A binder for this site on a CopG family transcriptional regulator from Rhizobium faces a mixed chemical problem: a strand offers backbone hydrogen bonds, while the neighbouring helices present aliphatic side chains interspersed with charged ones.

Target sequence: MEGTKVLISLNDDDITIVTDAVRQWCCERKLDIDSIQGRHAITVAVDLVQLNTGRDRLFSELSKQLDDR

Starting minibinder, 89 residues: ERTYTIELPFSDSEEEIDDVLNGRGEPFDKLEAFIDSMADGDEKKKEKMRKALREAIEEAKRAGMKNLAAIFKAIAMAIVIAFVIILKN

In silico complex, binder last:
Amino acid sequence: MEGTKVLISLNDDDITIVTDAVRQWCCERKLDIDSIQGRHAITVAVDLVQLNTGRDRLFSELSKQLDDR
Amino acid sequence: ERTYTIELPFSDSEEEIDDVLNGRGEPFDKLEAFIDSMADGDEKKKEKMRKALREAIEEAKRAGMKNLAAIFKAIAMAIVIAFVIILKN
């Protein structure tokens, strides 16, 4: 049984998509990206991008997950 | 275009957990390689991401984590978060 499993795989575009979405989310709420809320938002955005959420939907899906508690 | 990838090691053993938490072995070396690829020769970025790695290890120890996959992902995510924060600045 081959035993390696990818945990995180991001290209430069994915990093840009995550950064842009989280920056927008934080800006609208007057949060620092370096805050607990900002770091949590990065975590959720990374997970969403790895599920192939496109740039068009990332911000709305990020907001939905973070605002739903 | 570069791709940054981290994979879970084949074996899921208490020895590999101990290795990662004490900064040794192939699993830990993979985390260092992940940092190195993201830092791309920038020593200041590397230092910040290594700080994030150390803090994540200490948190995993404090939390008593016993699952290698969860520990590894938590540390890898902490590295990614540090990288994203660097880019914002």

Every structure and effect on binding described here is computed rather than measured. Each candidate is made from, and compared with, the best design so far, the incumbent.

## Candidate 1

With T3I, M77I and I85W, the binder is predicted to grip the target worse. In binder helix 4, I77 adds contact with target I8, while W85 reaches target I33 but leaves R39 and I42. The indole may fit poorly, although its effect is not isolated.

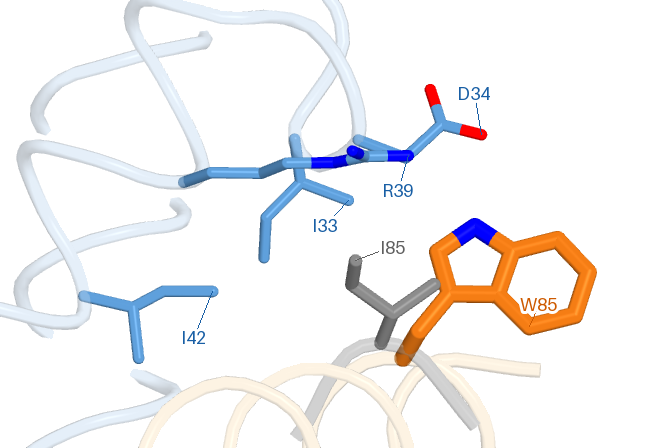
I85W beside target I33, D34, R39 and I42, with the old side chain gray, the new orange and target residues blue. These views use one predicted model apiece and draw its polar contacts as dashes; the text follows the consensus of the predictions, so the two can differ.

## Candidate 2

For V80I, the computed verdict is neutral. Both side chains rest against target I8 and L10, suggesting room for an extra methylene but no reward. Ties, like losses, are not carried forward.

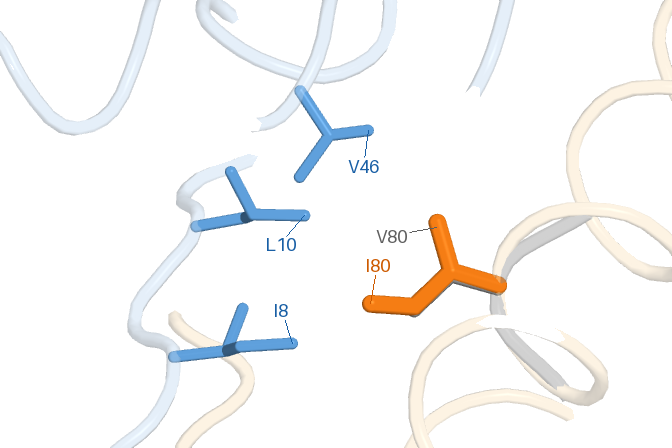
V80I with target I8, L10 and V46.

## Candidate 3

Against the incumbent, K73T, A76G and F83W give weaker predicted binding. Threonine forfeits the salt bridge to target D47, while W83 still meets target I15. The lost charge may matter, but glycine could also loosen helix 4.

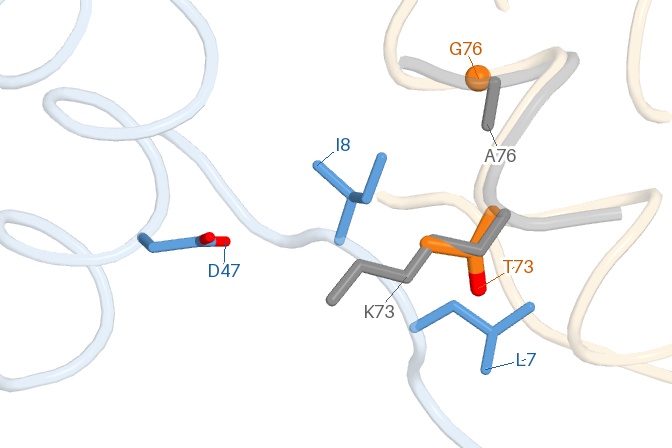
K73T and A76G with target L7, I8 and D47.

## Candidate 4

The binder with E7S is expected to match the incumbent. Glutamate lies against target T4, K5 and V6, which serine only grazes, so this packing appears dispensable.

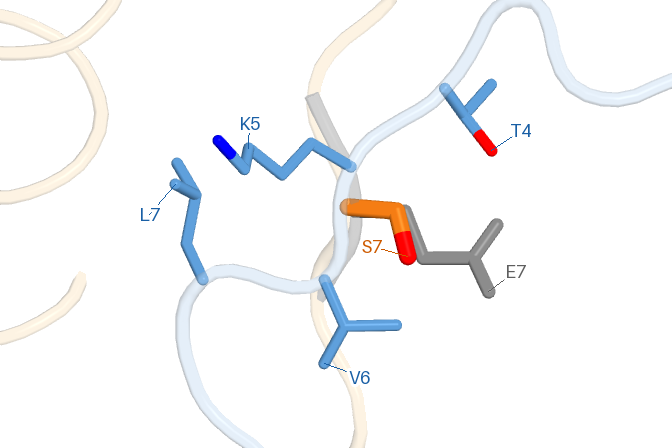
E7S with target T4, K5, V6 and L7.

## Candidate 5

After L8E, the modelled interface is plausibly as stable as before. Glutamate keeps the backbone hydrogen bond to target K5 and the packing against K5 and L7, its methylenes perhaps standing in for leucine.

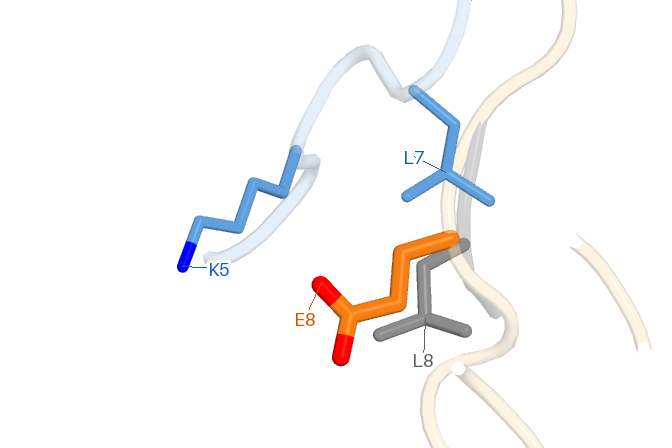
L8E with target K5 and L7.

## Candidate 6

The substitutions T3I, Y4R and F72Y are predicted to impair binding. Binder Y4 pairs with the backbone of target L10, hydrogen-bonds to D12 and covers I15. In a shifted pose, R4 pairs with target D12 instead, and Y72 hardly reaches target L7. Losing the ring at position 4 may let the strand slip.

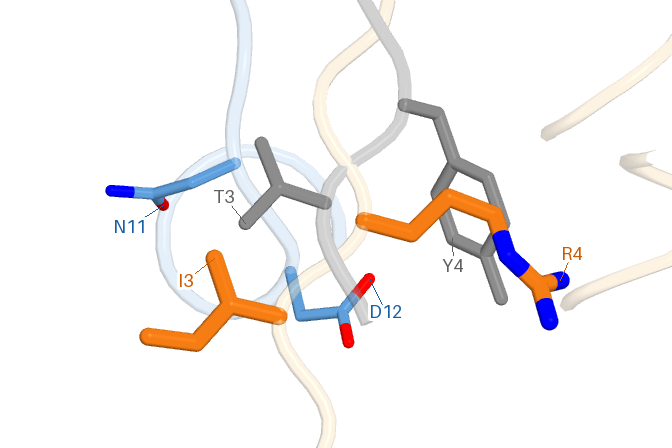
Y4R and T3I with target N11 and D12, the old binder superposed on the new pose.

## Candidate 7

With I6R, V84Y and K88W, the predicted grip is far worse. R6 loses isoleucine's backbone pairing and packing with target I8. Y84 spreads onto target I15 and V18, and W88 onto target R23. Charge or crowding on a nonpolar surface could explain the decline.

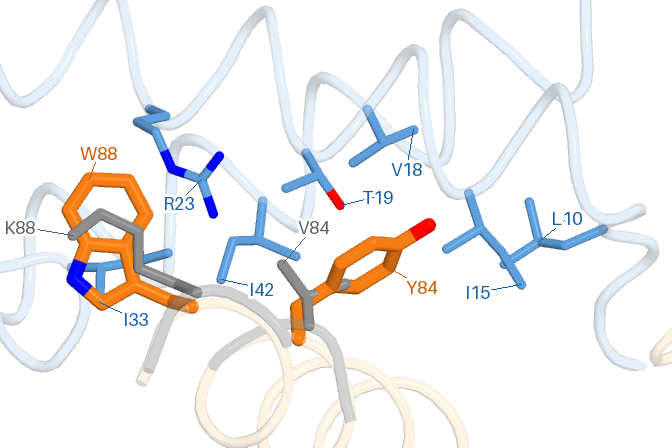
V84Y and K88W with target I15, V18, T19, R23, I33 and I42.

## Candidate 8

For K88A, the computed verdict is a gain. Alanine keeps contact with target I33 and adds a backbone hydrogen bond to target R23, while binder V84 and I85 newly reach target V18 and I33, respectively. Removing a long cation near an arginine may let the helix settle. This candidate becomes the incumbent.

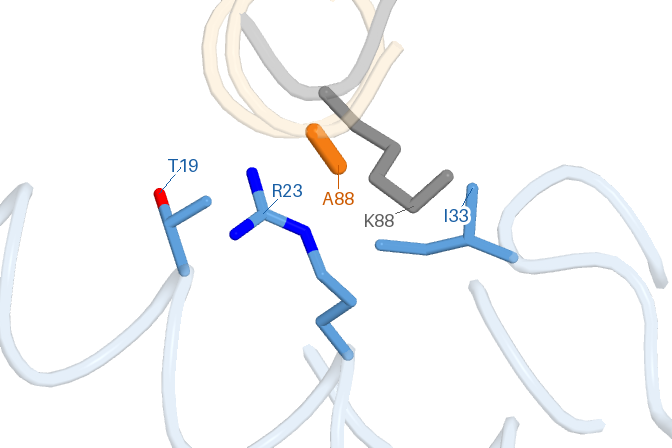
K88A with target T19, R23 and I33.

## Candidate 9

Relative to the incumbent, I6V, L8S and V84K give far weaker predicted binding. No reliable pose emerges, so new contacts cannot explain the result. One suspect is the lysine, placed where valine sat against target V18, T19 and I42.

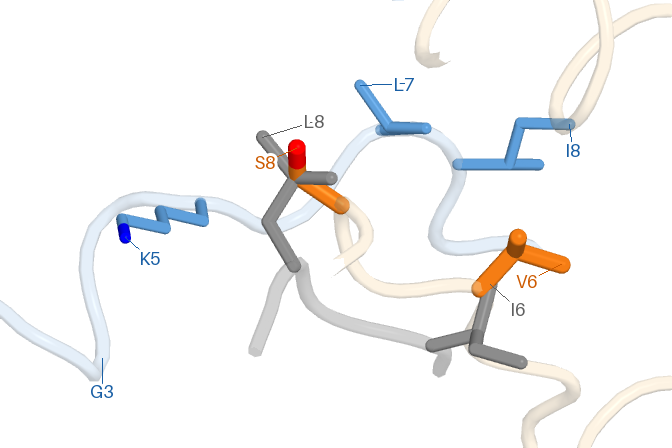
I6V and L8S with target G3, K5, L7 and I8.

## Candidate 10

The binder with E7V matches the incumbent in predicted binding. Valine retains contact with target V6 and adds T4, again suggesting that binder position 7 is permissive.

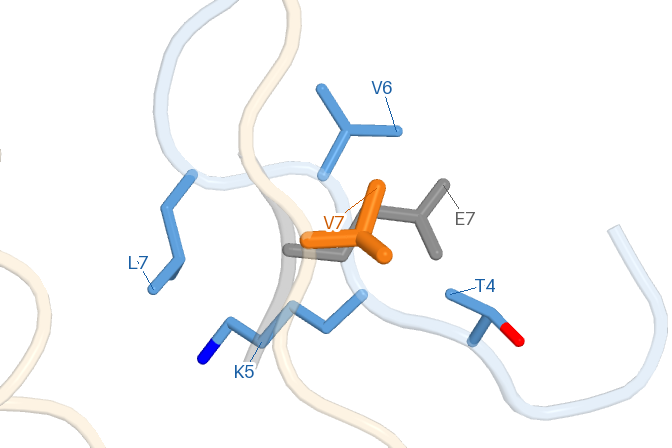
E7V with target T4, K5, V6 and L7.

## Candidate 11

After A88V, the modelled interface seems about as stable. Valine keeps contact with target I33 and trades the hydrogen bond to R23 for packing. The earlier gain therefore probably owes more to removing lysine than to that bond.

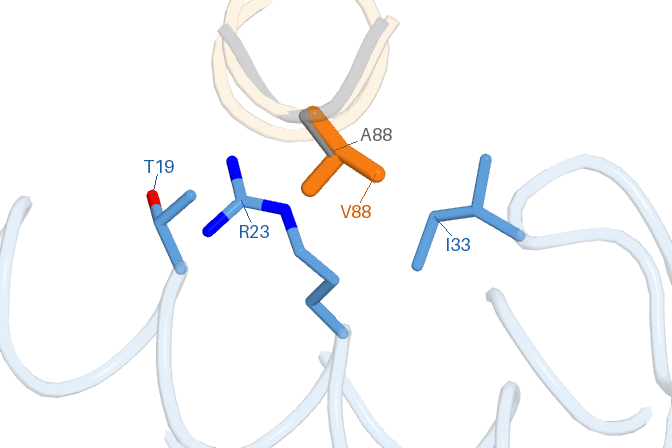
A88V with target T19, R23 and I33.

## Candidate 12

When the binder takes T5H, L8N and N89L, impaired binding is predicted. Histidine loses threonine's hydrogen bond to target S9 and its contact with V6. N8 keeps leucine's partners and L89 gains packing with target I33, making position 5 a plausible but unproven cause.

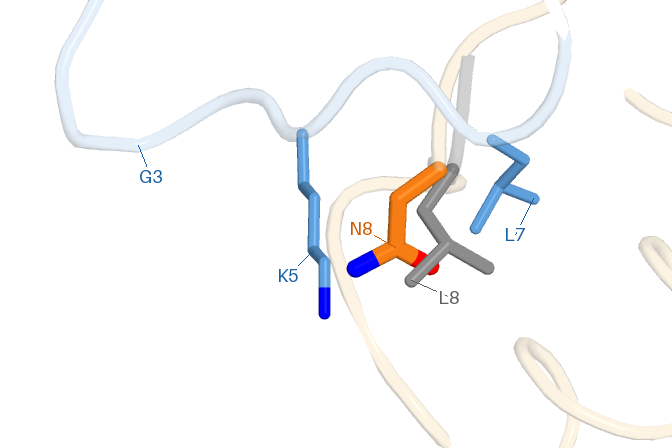
L8N with target G3, K5 and L7.

## Candidate 13

With E1S, R2H and L87Q, the binder is predicted to grip better. H2 preserves the backbone bonds to target D12, and binder M77 gains target I8, yet S1 and Q87 give up hydrogen bonds to target N11 and R23, respectively. These contacts do not readily explain the improvement. All three substitutions join the incumbent.

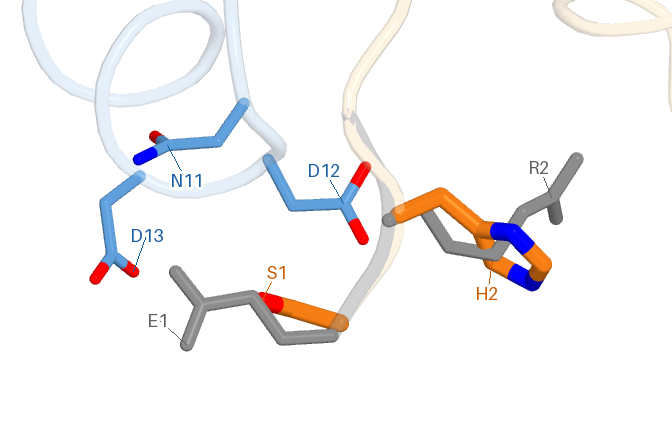
R2H and E1S with target N11, D12 and D13.

## Candidate 14

For T3Y, F10Q and I85F, the computed verdict is a loss. Y3 adds a hydrogen bond to target N11, Q10 swaps packing for a hydrogen bond at target G3, and F85 keeps isoleucine's partners. However, binder H2 loses its bonds to target D12 and binder Y4 leaves target I15, which may outweigh the additions.

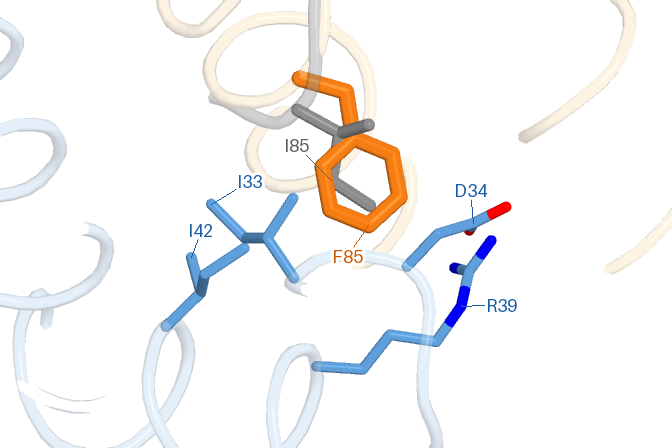
I85F with target I33, D34, R39 and I42.

## Candidate 15

Compared with the incumbent, S1I, I81F and V84F give far weaker modelled binding. F81 still meets target R39 and I42, while F84 leaves target T19 and extends to L10, I15 and V46. Binder M77, V80 and I85 all lose contacts, as though the rings prop the helix away.

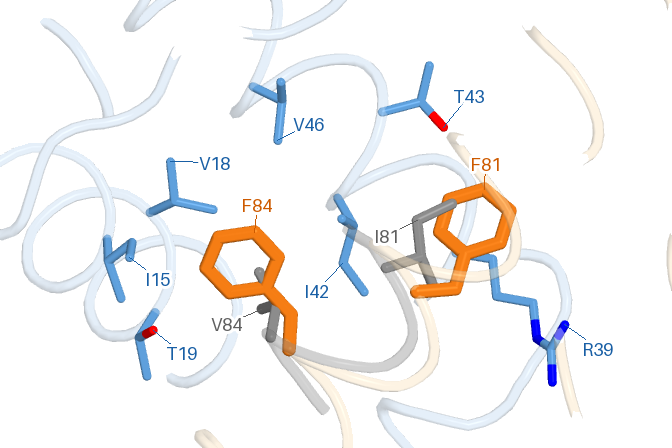
V84F and I81F with target I15, V18, T19, R39, I42 and V46.

## Candidate 16

The binder with Y4N, P9N and A76M is expected to fall far short of the incumbent. N4 keeps the backbone pairing with target L10 but loses D12 and I15. M76 presses against target I8, and pairing along the binder strand rearranges. Either the missing ring or the added bulk could be responsible.

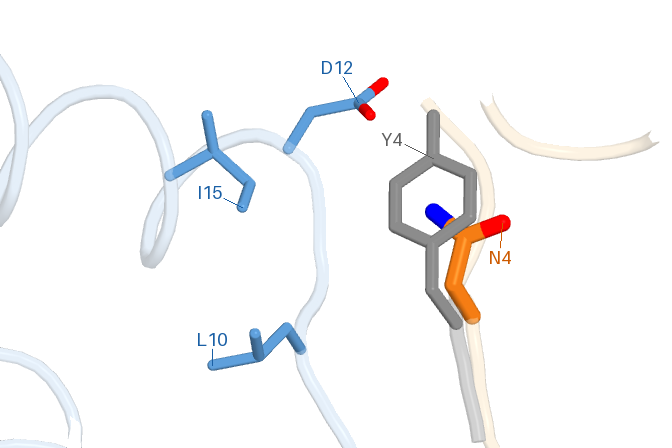
Y4N with target L10, D12 and I15.

## Candidate 17

After Q87L, the predicted interface is plausibly as stable as before. The reversion restores the backbone hydrogen bond to target R23 without evident benefit, suggesting that candidate 13 owes its gain to E1S, R2H or both.

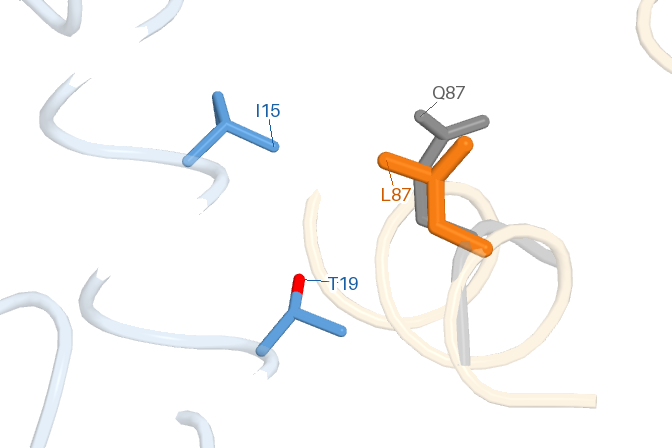
Q87L with target I15 and T19.

## Candidate 18

The substitution I81T has no net effect on computed binding. Threonine, β-branched like isoleucine, still lies against target R39 and I42. Binder Y4 loses contact with target I15, so that contact alone seems not to be decisive.

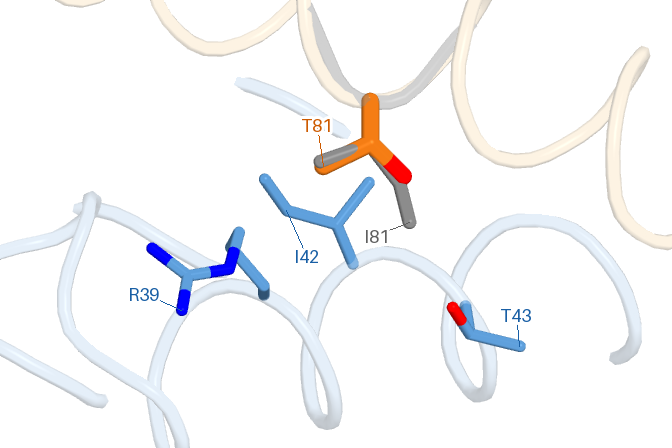
I81T with target R39, I42 and T43.

## The resulting design

The best design is candidate 13, which carries E1S, R2H, L87Q and K88A. Its interface is confidently modelled, and its predicted binding is far better than that of the start.

Final sequence: SHTYTIELPFSDSEEEIDDVLNGRGEPFDKLEAFIDSMADGDEKKKEKMRKALREAIEEAKRAGMKNLAAIFKAIAMAIVIAFVIIQAN

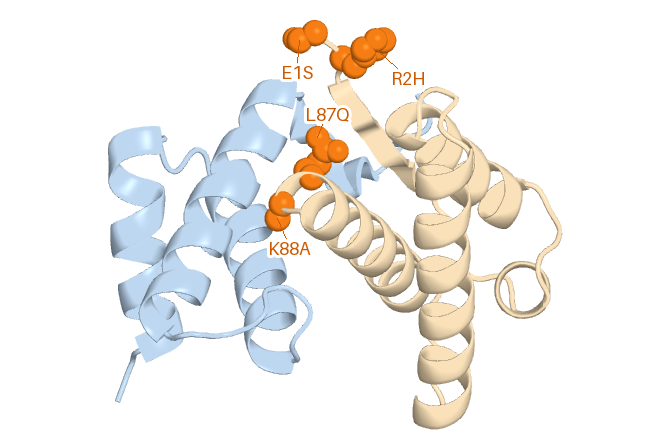
The final complex, with the target pale blue, the binder pale orange and side chains differing from the start as orange spheres.

The predictions favor a binder whose residues 2 to 8 pair, backbone to backbone, along target K5 to D12. Binder Y4, T5 and I6 appear worth keeping, as they supply a phenol for target D12, a hydroxyl for target S9 and an aliphatic group for target I8. In helix 4, binder M77, V80, V84 and I85 cover the surface around target I8, L10, V18 and I42 with moderately sized nonpolar side chains, and position 88 does best small and uncharged. Binder positions 7, 8, 81 and 87 tolerate the single substitutions tried, including polar ones.

The predictions disfavor lysine at binder position 88. On the weaker evidence of combined substitutions, they also argue against replacing Y4 or I6, placing aromatic rings at 85 and, especially, introducing a ring or a positive charge at 84.